Q: The target is fructose-6-phosphate aldolase from Actinomycetaceae, with this sequence: MAIYFDSADCAQMRKYASTGVFSGVTSNPTILARQGLCQQDIPELYRTLQEFGFDRLFFQTAGCTESDIEESARQILSLGDDVVVKIPATLEGLSVAAKVTNEGHEVLLTAVYDSTQAAIAGEIGVWGLAPYFCRMRDIGKDPELELKRMARTLSETKTRILAASLRKVEDVSAAFAAGADDVTISLSVAEMLVNNPLSIEALTTFERDGGRI

The starting minibinder is: HLSLAERRQQAEERLQELIDLPGPLTVENRVLVEDVEDRAQKFDELAAASDAIRAQGGDSPDAQAQLAQYAGYRDGLLQAIFAVLDEIARSRQ

Predicted starting complex, target first:
Amino acid sequence: MAIYFDSADCAQMRKYASTGVFSGVTSNPTILARQGLCQQDIPELYRTLQEFGFDRLFFQTAGCTESDIEESARQILSLGDDVVVKIPATLEGLSVAAKVTNEGHEVLLTAVYDSTQAAIAGEIGVWGLAPYFCRMRDIGKDPELELKRMARTLSETKTRILAASLRKVEDVSAAFAAGADDVTISLSVAEMLVNNPLSIEALTTFERDGGRI
Amino acid sequence: HLSLAERRQQAEERLQELIDLPGPLTVENRVLVEDVEDRAQKFDELAAASDAIRAQGGDSPDAQAQLAQYAGYRDGLLQAIFAVLDEIARSRQ
Repeated sequence: MAIYFDSADCAQMRKYASTGVFSGVTSNPTILARQGLCQQDIPELYRTLQEFGFDRLFFQTAGCTESDIEESARQILSLGDDVVVKIPATLEGLSVAAKVTNEGHEVLLTAVYDSTQAAIAGEIGVWGLAPYFCRMRDIGKDPELELKRMARTLSETKTRILAASLRKVEDVSAAFAAGADDVTISLSVAEMLVNNPLSIEALTTFERDGGRI
Repeated sequence: HLSLAERRQQAEERLQELIDLPGPLTVENRVLVEDVEDRAQKFDELAAASDAIRAQGGDSPDAQAQLAQYAGYRDGLLQAIFAVLDEIARSRQ
């Protein structure tokens, strides 16, 4: 069970890196753009994040054609053995995912909206798939039911469910309870997750009662 | 009667008004702002998909059913967006 940051804000992530609570970082082109970064900045971003001692670093491919996706995937995979390449679950992306997985590389199938995509992920033997939990709800699906179906489909496989598109701490709890192995969350959701105000109030009461404040 | 596009624009303006209020955004406010932004992005993706269907000659019964479905999803996203905007407004008071 791992919790990842869904961010490219290295300065903010550094504040949490030594805690041991967070196992790594995912990003996508939208997240990169929020930090003024583009695809060609991934090698420098990787080097910066590697200094934080994370277990896994995830970067998403660019391109729409099989050949462009493959070229991008190989550039990402060449960064290090702690890298997982994220590939959108399109026909072209699945073709590349199958190829590089057969070569022994780790892939996360991303932009997943349907539990039937778990069967494809398990058949390829990818490292994991990333269901878009809240975005499934936006299109009338029940994301908890979808995750339960994915978990059942993958139960005899090593393919992990890394839930993405989590908008609040309650979504994190719901995703894990539904069968996610891992989650990835924004810095703001991560901050809320580790800073429950009632836990903070309890600590304050203990310190007051203990005569230290 | 406001169109989906007009309501989407109203949501953007309301979000900016709430962000621009005096005082710092708490982490709770930031989570809610990110929620609105993510739903708005999905709305915009569905709008672009709808435009693509129309550009391919959206006259068939199948195309019209899909356009209606995407409009329904966008309406639901707007309802959720305005509920979250109301929550931001309460939190910032």

A: Every structure and effect described here is predicted by computer, not measured.

Q: Is a variant with leucine in place of the binder's Glu34 predicted to bind more tightly than the starting baseline?

A: No, far more weakly. Glu34, on the binder's second helix, hydrogen-bonds to the target's Ser186 and Ser188. Leucine cannot make those bonds, which may be why the variant has no reliable placement on the target.

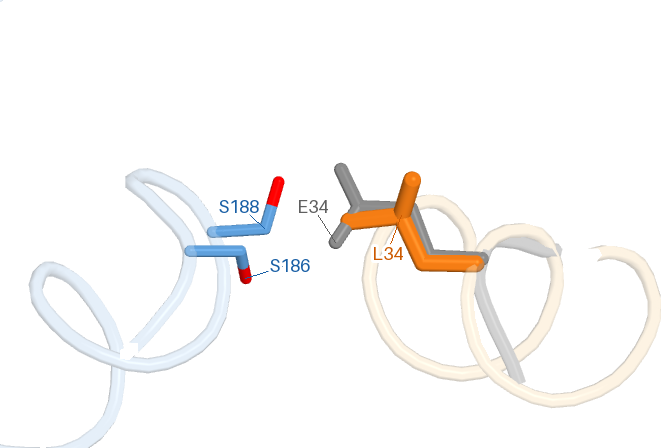
Leucine (orange) in place of Glu34 (gray), overlaid on the baseline's pose near target Ser186 and Ser188 (blue). Only one of the repeated predictions is pictured each time, with dashes for its possible hydrogen bonds; the discussion ignores those that don't recur across predictions.

Q: Would valine in place of Leu77, on the third helix, count as affinity-maturing?

A: No, predicted affinity erodes sharply. Leucine rests against target Asp138, which the shorter valine hardly reaches. The interface seems to shift: two polar contacts appear elsewhere, but hydrogen bonds to target Tyr113 and Ile139 from binder Lys42 and Tyr73 vanish, as does binder Val31's contact with target Val189.

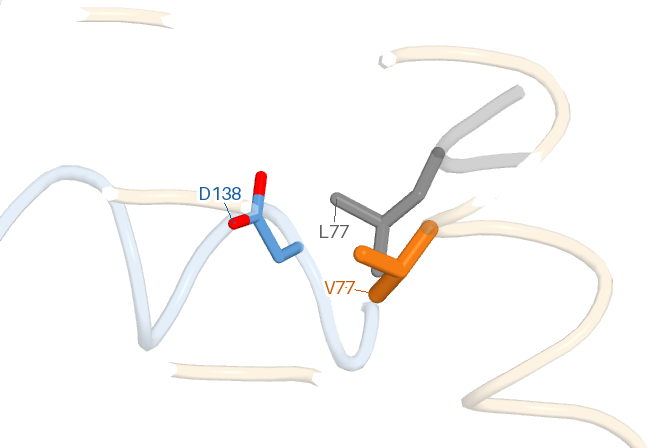
Valine in place of Leu77, beside target Asp138.

Q: Which way does histidine in place of Gln41, on the second helix, push binding?

A: Steeply downward, in the prediction. Glutamine only grazes target Thr30, Arg34 and Arg135, yet with histidine no dependable complex emerges. A rigid ring without negative charge may sit poorly beside two arginines.

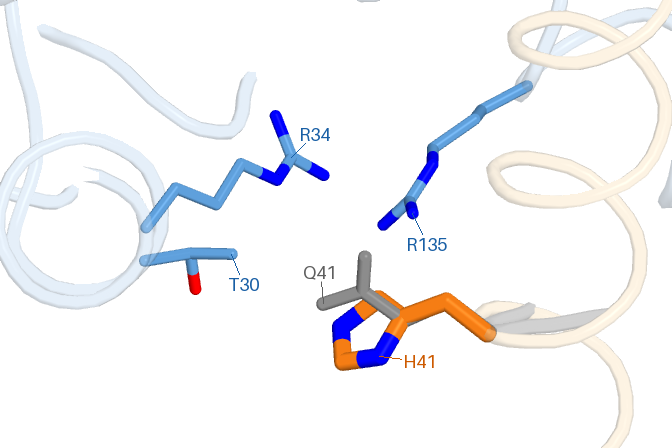
Histidine in place of Gln41, overlaid on the baseline's pose near target Thr30, Arg34 and Arg135.

Q: With glutamate in place of Gln41, is the variant a tighter or a looser binder?

A: Tighter, as modelled. Glutamate has nearly glutamine's shape but is negatively charged, and it turns glancing contacts into salt bridges with target Arg34 and Arg135. This variant becomes the baseline.

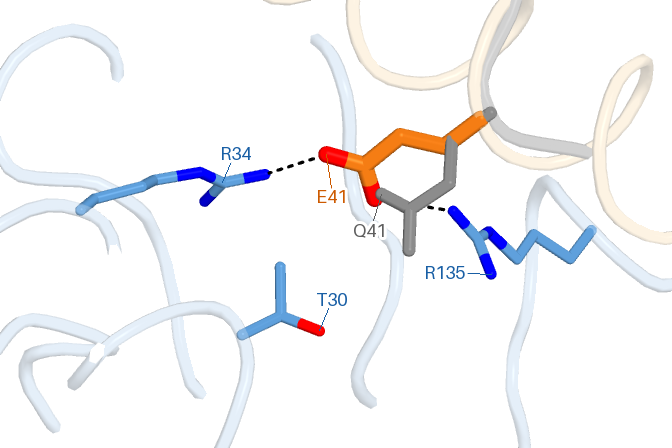
Glutamate in place of Gln41, with target Thr30, Arg34 and Arg135.

Q: Do alanine in place of Val31 and serine in place of Arg39, both on the second helix, tighten binding?

A: No, predicted binding is much weaker, with no trustworthy pose. Val31 lies against target Ser188 and Val189, while Arg39 pairs with target Asp138 and leans on the like-charged Arg167. Smaller side chains probably give up these contacts, though neither replacement can be singled out.

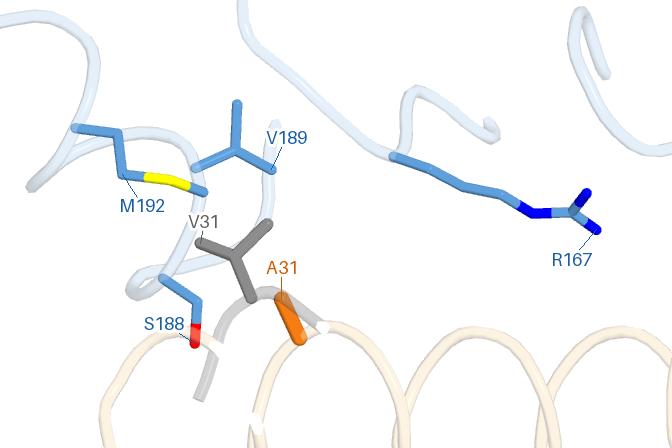
Alanine in place of Val31, with target Arg167, Ser188, Val189 and Met192.

Q: Would proline in place of Val27 and phenylalanine in place of Lys42, on the same helix, mature affinity?

A: Yes, computed affinity rises, and both join the baseline. Valine touches target Ser188, Glu191 and Met192; proline keeps only Glu191. Phenylalanine gives up lysine's hydrogen bond to target Tyr113 but nestles against Tyr113, Arg135, Asp138 and Ile139, while binder Tyr73 loses its backbone hydrogen bond to Ile139. Broader packing and one less positive charge near Arg135 could help, but the credit belongs to the pair.

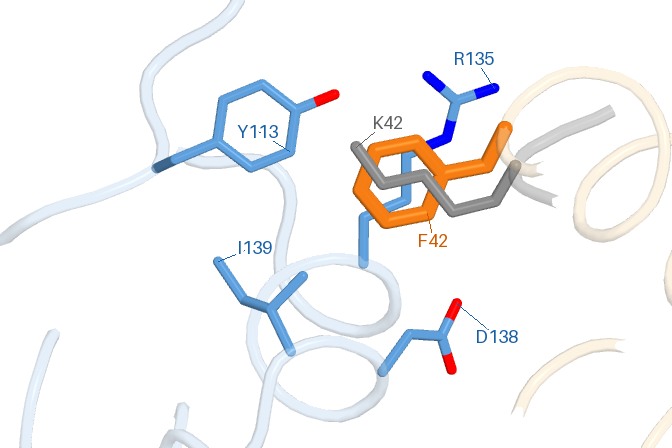
Phenylalanine in place of Lys42, among target Tyr113, Arg135, Asp138 and Ile139.

Q: Where do methionine in place of Glu34 and tryptophan in place of neighbouring Asp35 take binding?

A: Far downward, by prediction. Methionine touches target Arg167 and Ser186 but forms neither serine hydrogen bond. Tryptophan keeps aspartate's contact with Arg167 and bonds to its backbone, yet binder Pro27, Val31 and Arg39 each lose a contact. As with leucine at 34, the missing serine bonds are a plausible cause, though tryptophan may contribute.

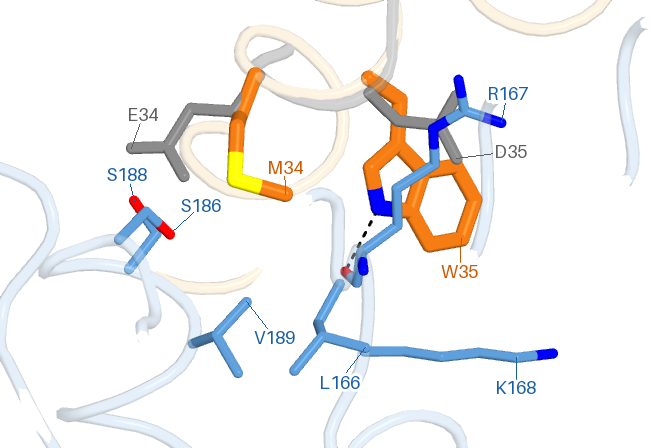
Methionine and tryptophan in place of Glu34 and Asp35, with target Arg167, Ser186 and Ser188.

Q: Is the binder tighter or looser with glutamate in place of Asp38 and asparagine in place of Glu41, both on the second helix?

A: Neither; predicted affinity roughly matches the baseline, which stays. Aspartate bridges target Arg135 and Arg167, and glutamate only Arg135. Asparagine just brushes Arg34 and Arg135, losing both salt bridges. The contacts don't explain why this costs so little.

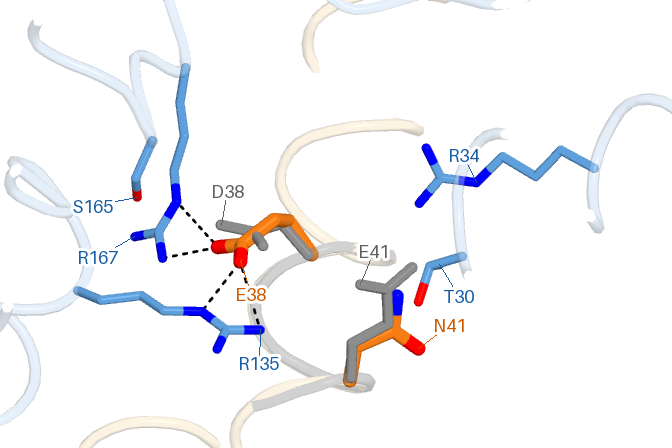
Glutamate and asparagine in place of Asp38 and Glu41, with target Arg34, Arg135 and Arg167.

Q: Does phenylalanine in place of Tyr73, on the third helix, give tighter binding?

A: No, modelled binding is essentially unchanged. Both rings rest on target Ile139. Tyrosine's hydroxyl makes no hydrogen bond to the target in this baseline, so it seems dispensable. The baseline keeps tyrosine.

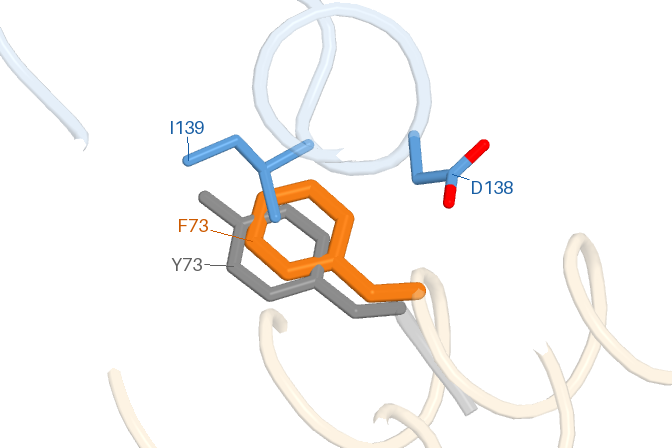
Phenylalanine in place of Tyr73, near target Asp138 and Ile139.

Q: Are tryptophan in place of Asp38 and tyrosine in place of Arg39 affinity-maturing?

A: No, expected affinity falls steeply, and no credible pose is found. Two bulky rings replace the charges that pair with target Arg135, Arg167 and Asp138. Lost salt bridges and crowding are both possible causes.

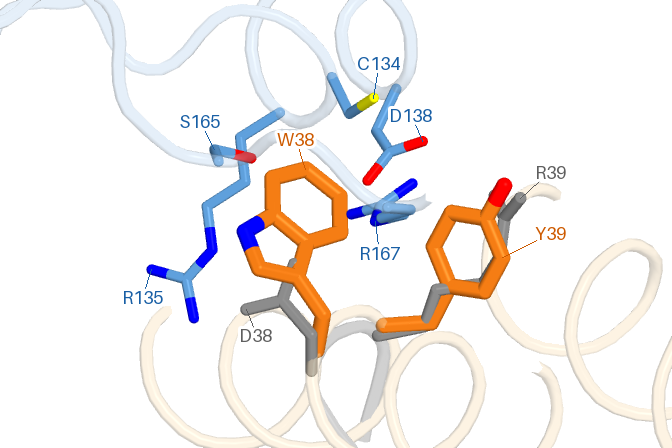
Tryptophan and tyrosine in place of Asp38 and Arg39, overlaid on the baseline's pose near target Arg135, Asp138 and Arg167.

Q: In which direction does serine in place of Tyr73 move binding?

A: Nowhere much, in the prediction, so the baseline stands. Even this small side chain touches target Ile139, suggesting that the ring itself is not needed.

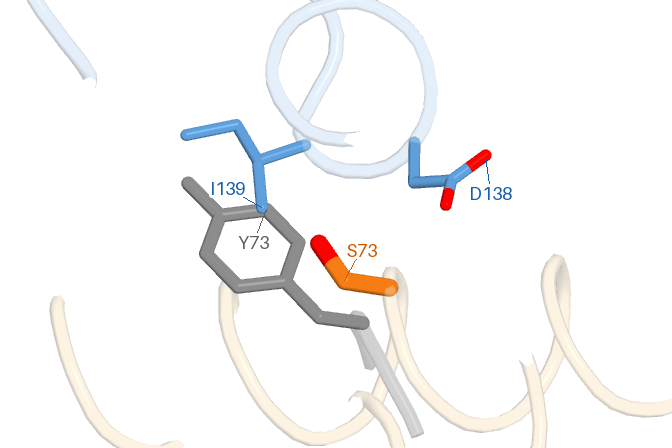
Serine in place of Tyr73, near target Asp138 and Ile139.

Q: Does tyrosine in place of Arg39, on its own, make a tighter or a looser binder?

A: Looser, as computed. Tyrosine lies against target Asp138 and Arg167, and binder Val31 picks up target Met192, but the salt bridge to Asp138 is gone. That bridge apparently outweighs any repulsion from Arg167. The drop is smaller than with tryptophan also at 38, so that replacement seems to add harm.

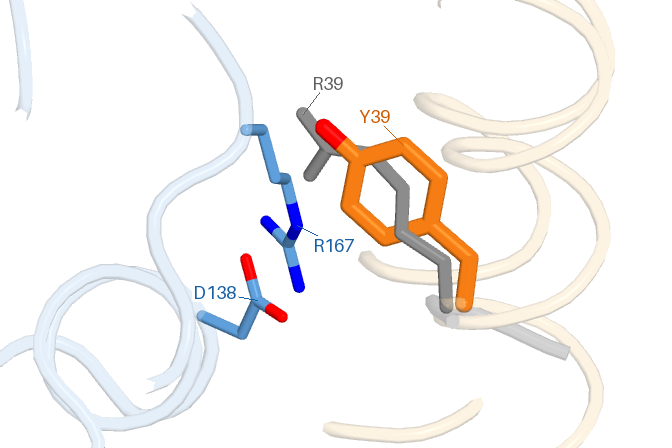
Tyrosine in place of Arg39, with target Asp138 and Arg167.

Q: Is binding tighter with arginine in place of Asp35 and lysine in place of Tyr73?

A: No, it is predicted to be much weaker. Arginine keeps the contact with target Arg167 and adds a backbone hydrogen bond, and lysine still touches Ile139, but binder Val31 loses target Val189. Positive charge beside Arg167 may be unwelcome, although the lysine could share the blame.

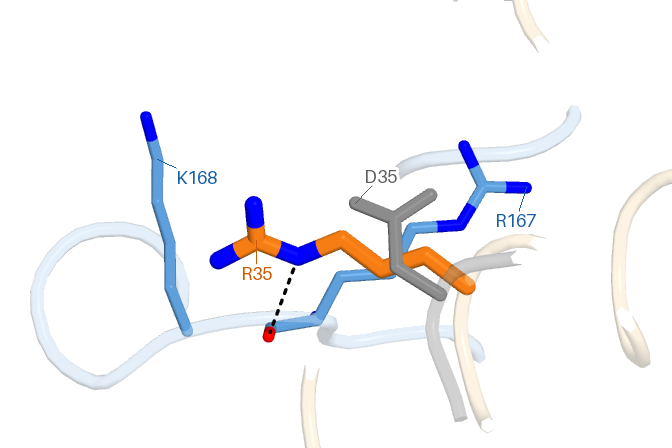
Arginine in place of Asp35, beside target Arg167 and Lys168.

Q: Would phenylalanine in place of Glu41 and glutamine in place of Phe42 mature affinity?

A: No, modelled affinity erodes. Position 41 trades its salt bridges for contact with target Thr30 and Arg135, and position 42 retains only Arg135. Binder Glu45 also loses its bridge to Arg135, though Tyr73 regains its backbone hydrogen bond. Weaker charge pairing and thinner packing may both matter.

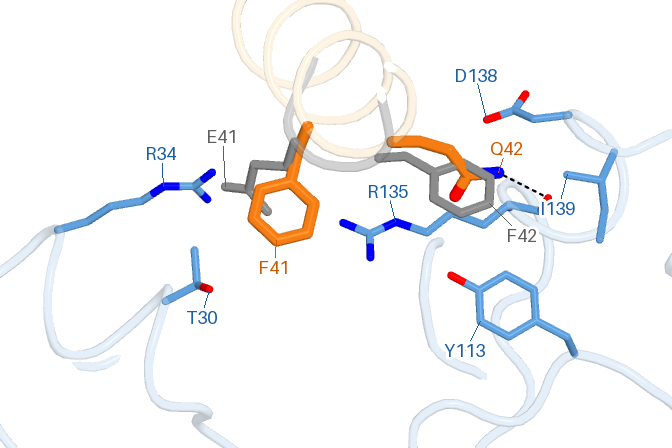
Phenylalanine and glutamine in place of Glu41 and Phe42, with target Thr30, Arg34, Tyr113 and Arg135.

Q: Which way does leucine in place of Phe42 push binding?

A: Predicted binding stays about level, and the baseline keeps phenylalanine. Leucine covers the same target residues, Tyr113, Arg135, Asp138 and Ile139, so hydrophobic bulk seems sufficient without a ring. New contacts, including binder Glu37 with target Arg34 and binder Asp38 with target Ser165, bring no net gain.

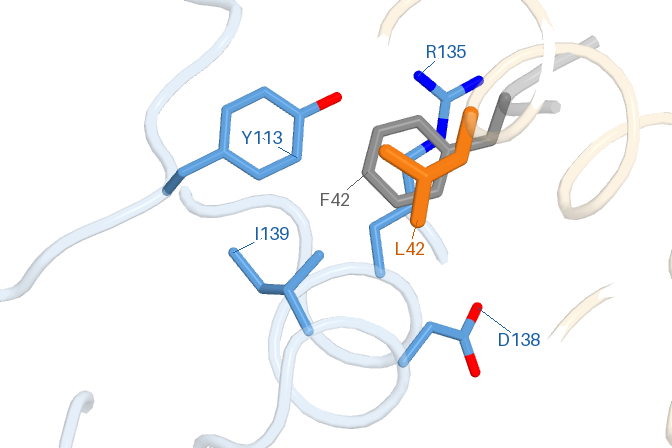
Leucine in place of Phe42, among target Tyr113, Arg135, Asp138 and Ile139.

Q: With leucine in place of Phe42 and phenylalanine in place of Leu77, is the variant tighter or looser?

A: Looser, by prediction. Position 77 still meets target Asp138 and binder Val31 gains target Met192, but Leu42 no longer reaches Tyr113 or Ile139. Since leucine at 42 is tolerated alone, the larger residue at 77 is the likely cause, perhaps by disturbing that packing.

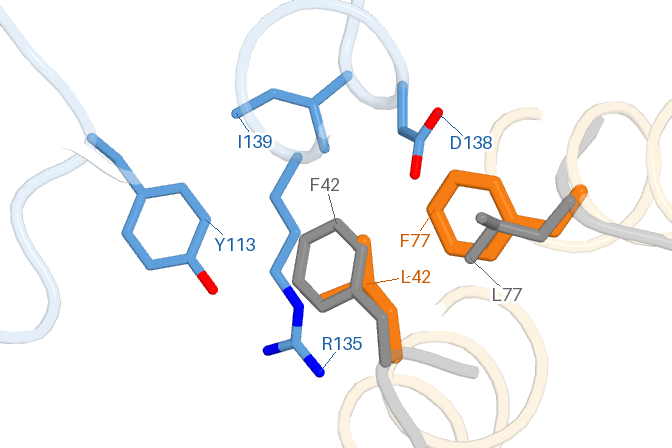
Leucine and phenylalanine in place of Phe42 and Leu77, with target Tyr113, Arg135, Asp138 and Ile139.

Q: Which design is best overall?

A: The baseline carrying Pro27, Glu41 and Phe42, which has a confidently modelled interface and is predicted to bind more tightly than the start: HLSLAERRQQAEERLQELIDLPGPLTPENRVLVEDVEDRAEFFDELAAASDAIRAQGGDSPDAQAQLAQYAGYRDGLLQAIFAVLDEIARSRQ

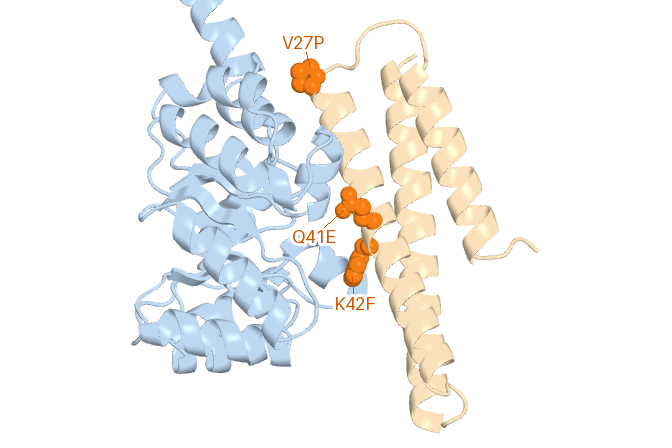
The final complex, with the target pale blue, the binder pale orange and the changed side chains as orange spheres.

Q: What does this target want from a binder?

A: The predictions favor a second helix that presents acidic side chains to the target's arginines: binder Asp38 to Arg135 and Arg167, Glu41 to Arg34 and Arg135, and Glu45 to Arg135. Not every bridge appears essential, since glutamate at 38 with asparagine at 41 is tolerated. They also favor Glu34 for hydrogen bonds to target Ser186 and Ser188, Arg39 opposite target Asp138, and phenylalanine or leucine at 42 against target Tyr113 and Ile139.

Binder Val31 and Asp35 seem worth keeping, though neither is changed alone, and Pro27 is supported only alongside Phe42. Binder Arg30 pairs with target Glu191 and Glu28 touches target Met192, both untested. On the third helix, leucine fares best at 77, while 73 accepts tyrosine, phenylalanine or serine.

The predictions argue against hydrophobic residues at 34, tyrosine at 39, histidine at 41, and valine or phenylalanine at 77. Evidence from paired replacements also discourages tryptophan or arginine at 35 and tryptophan at 38.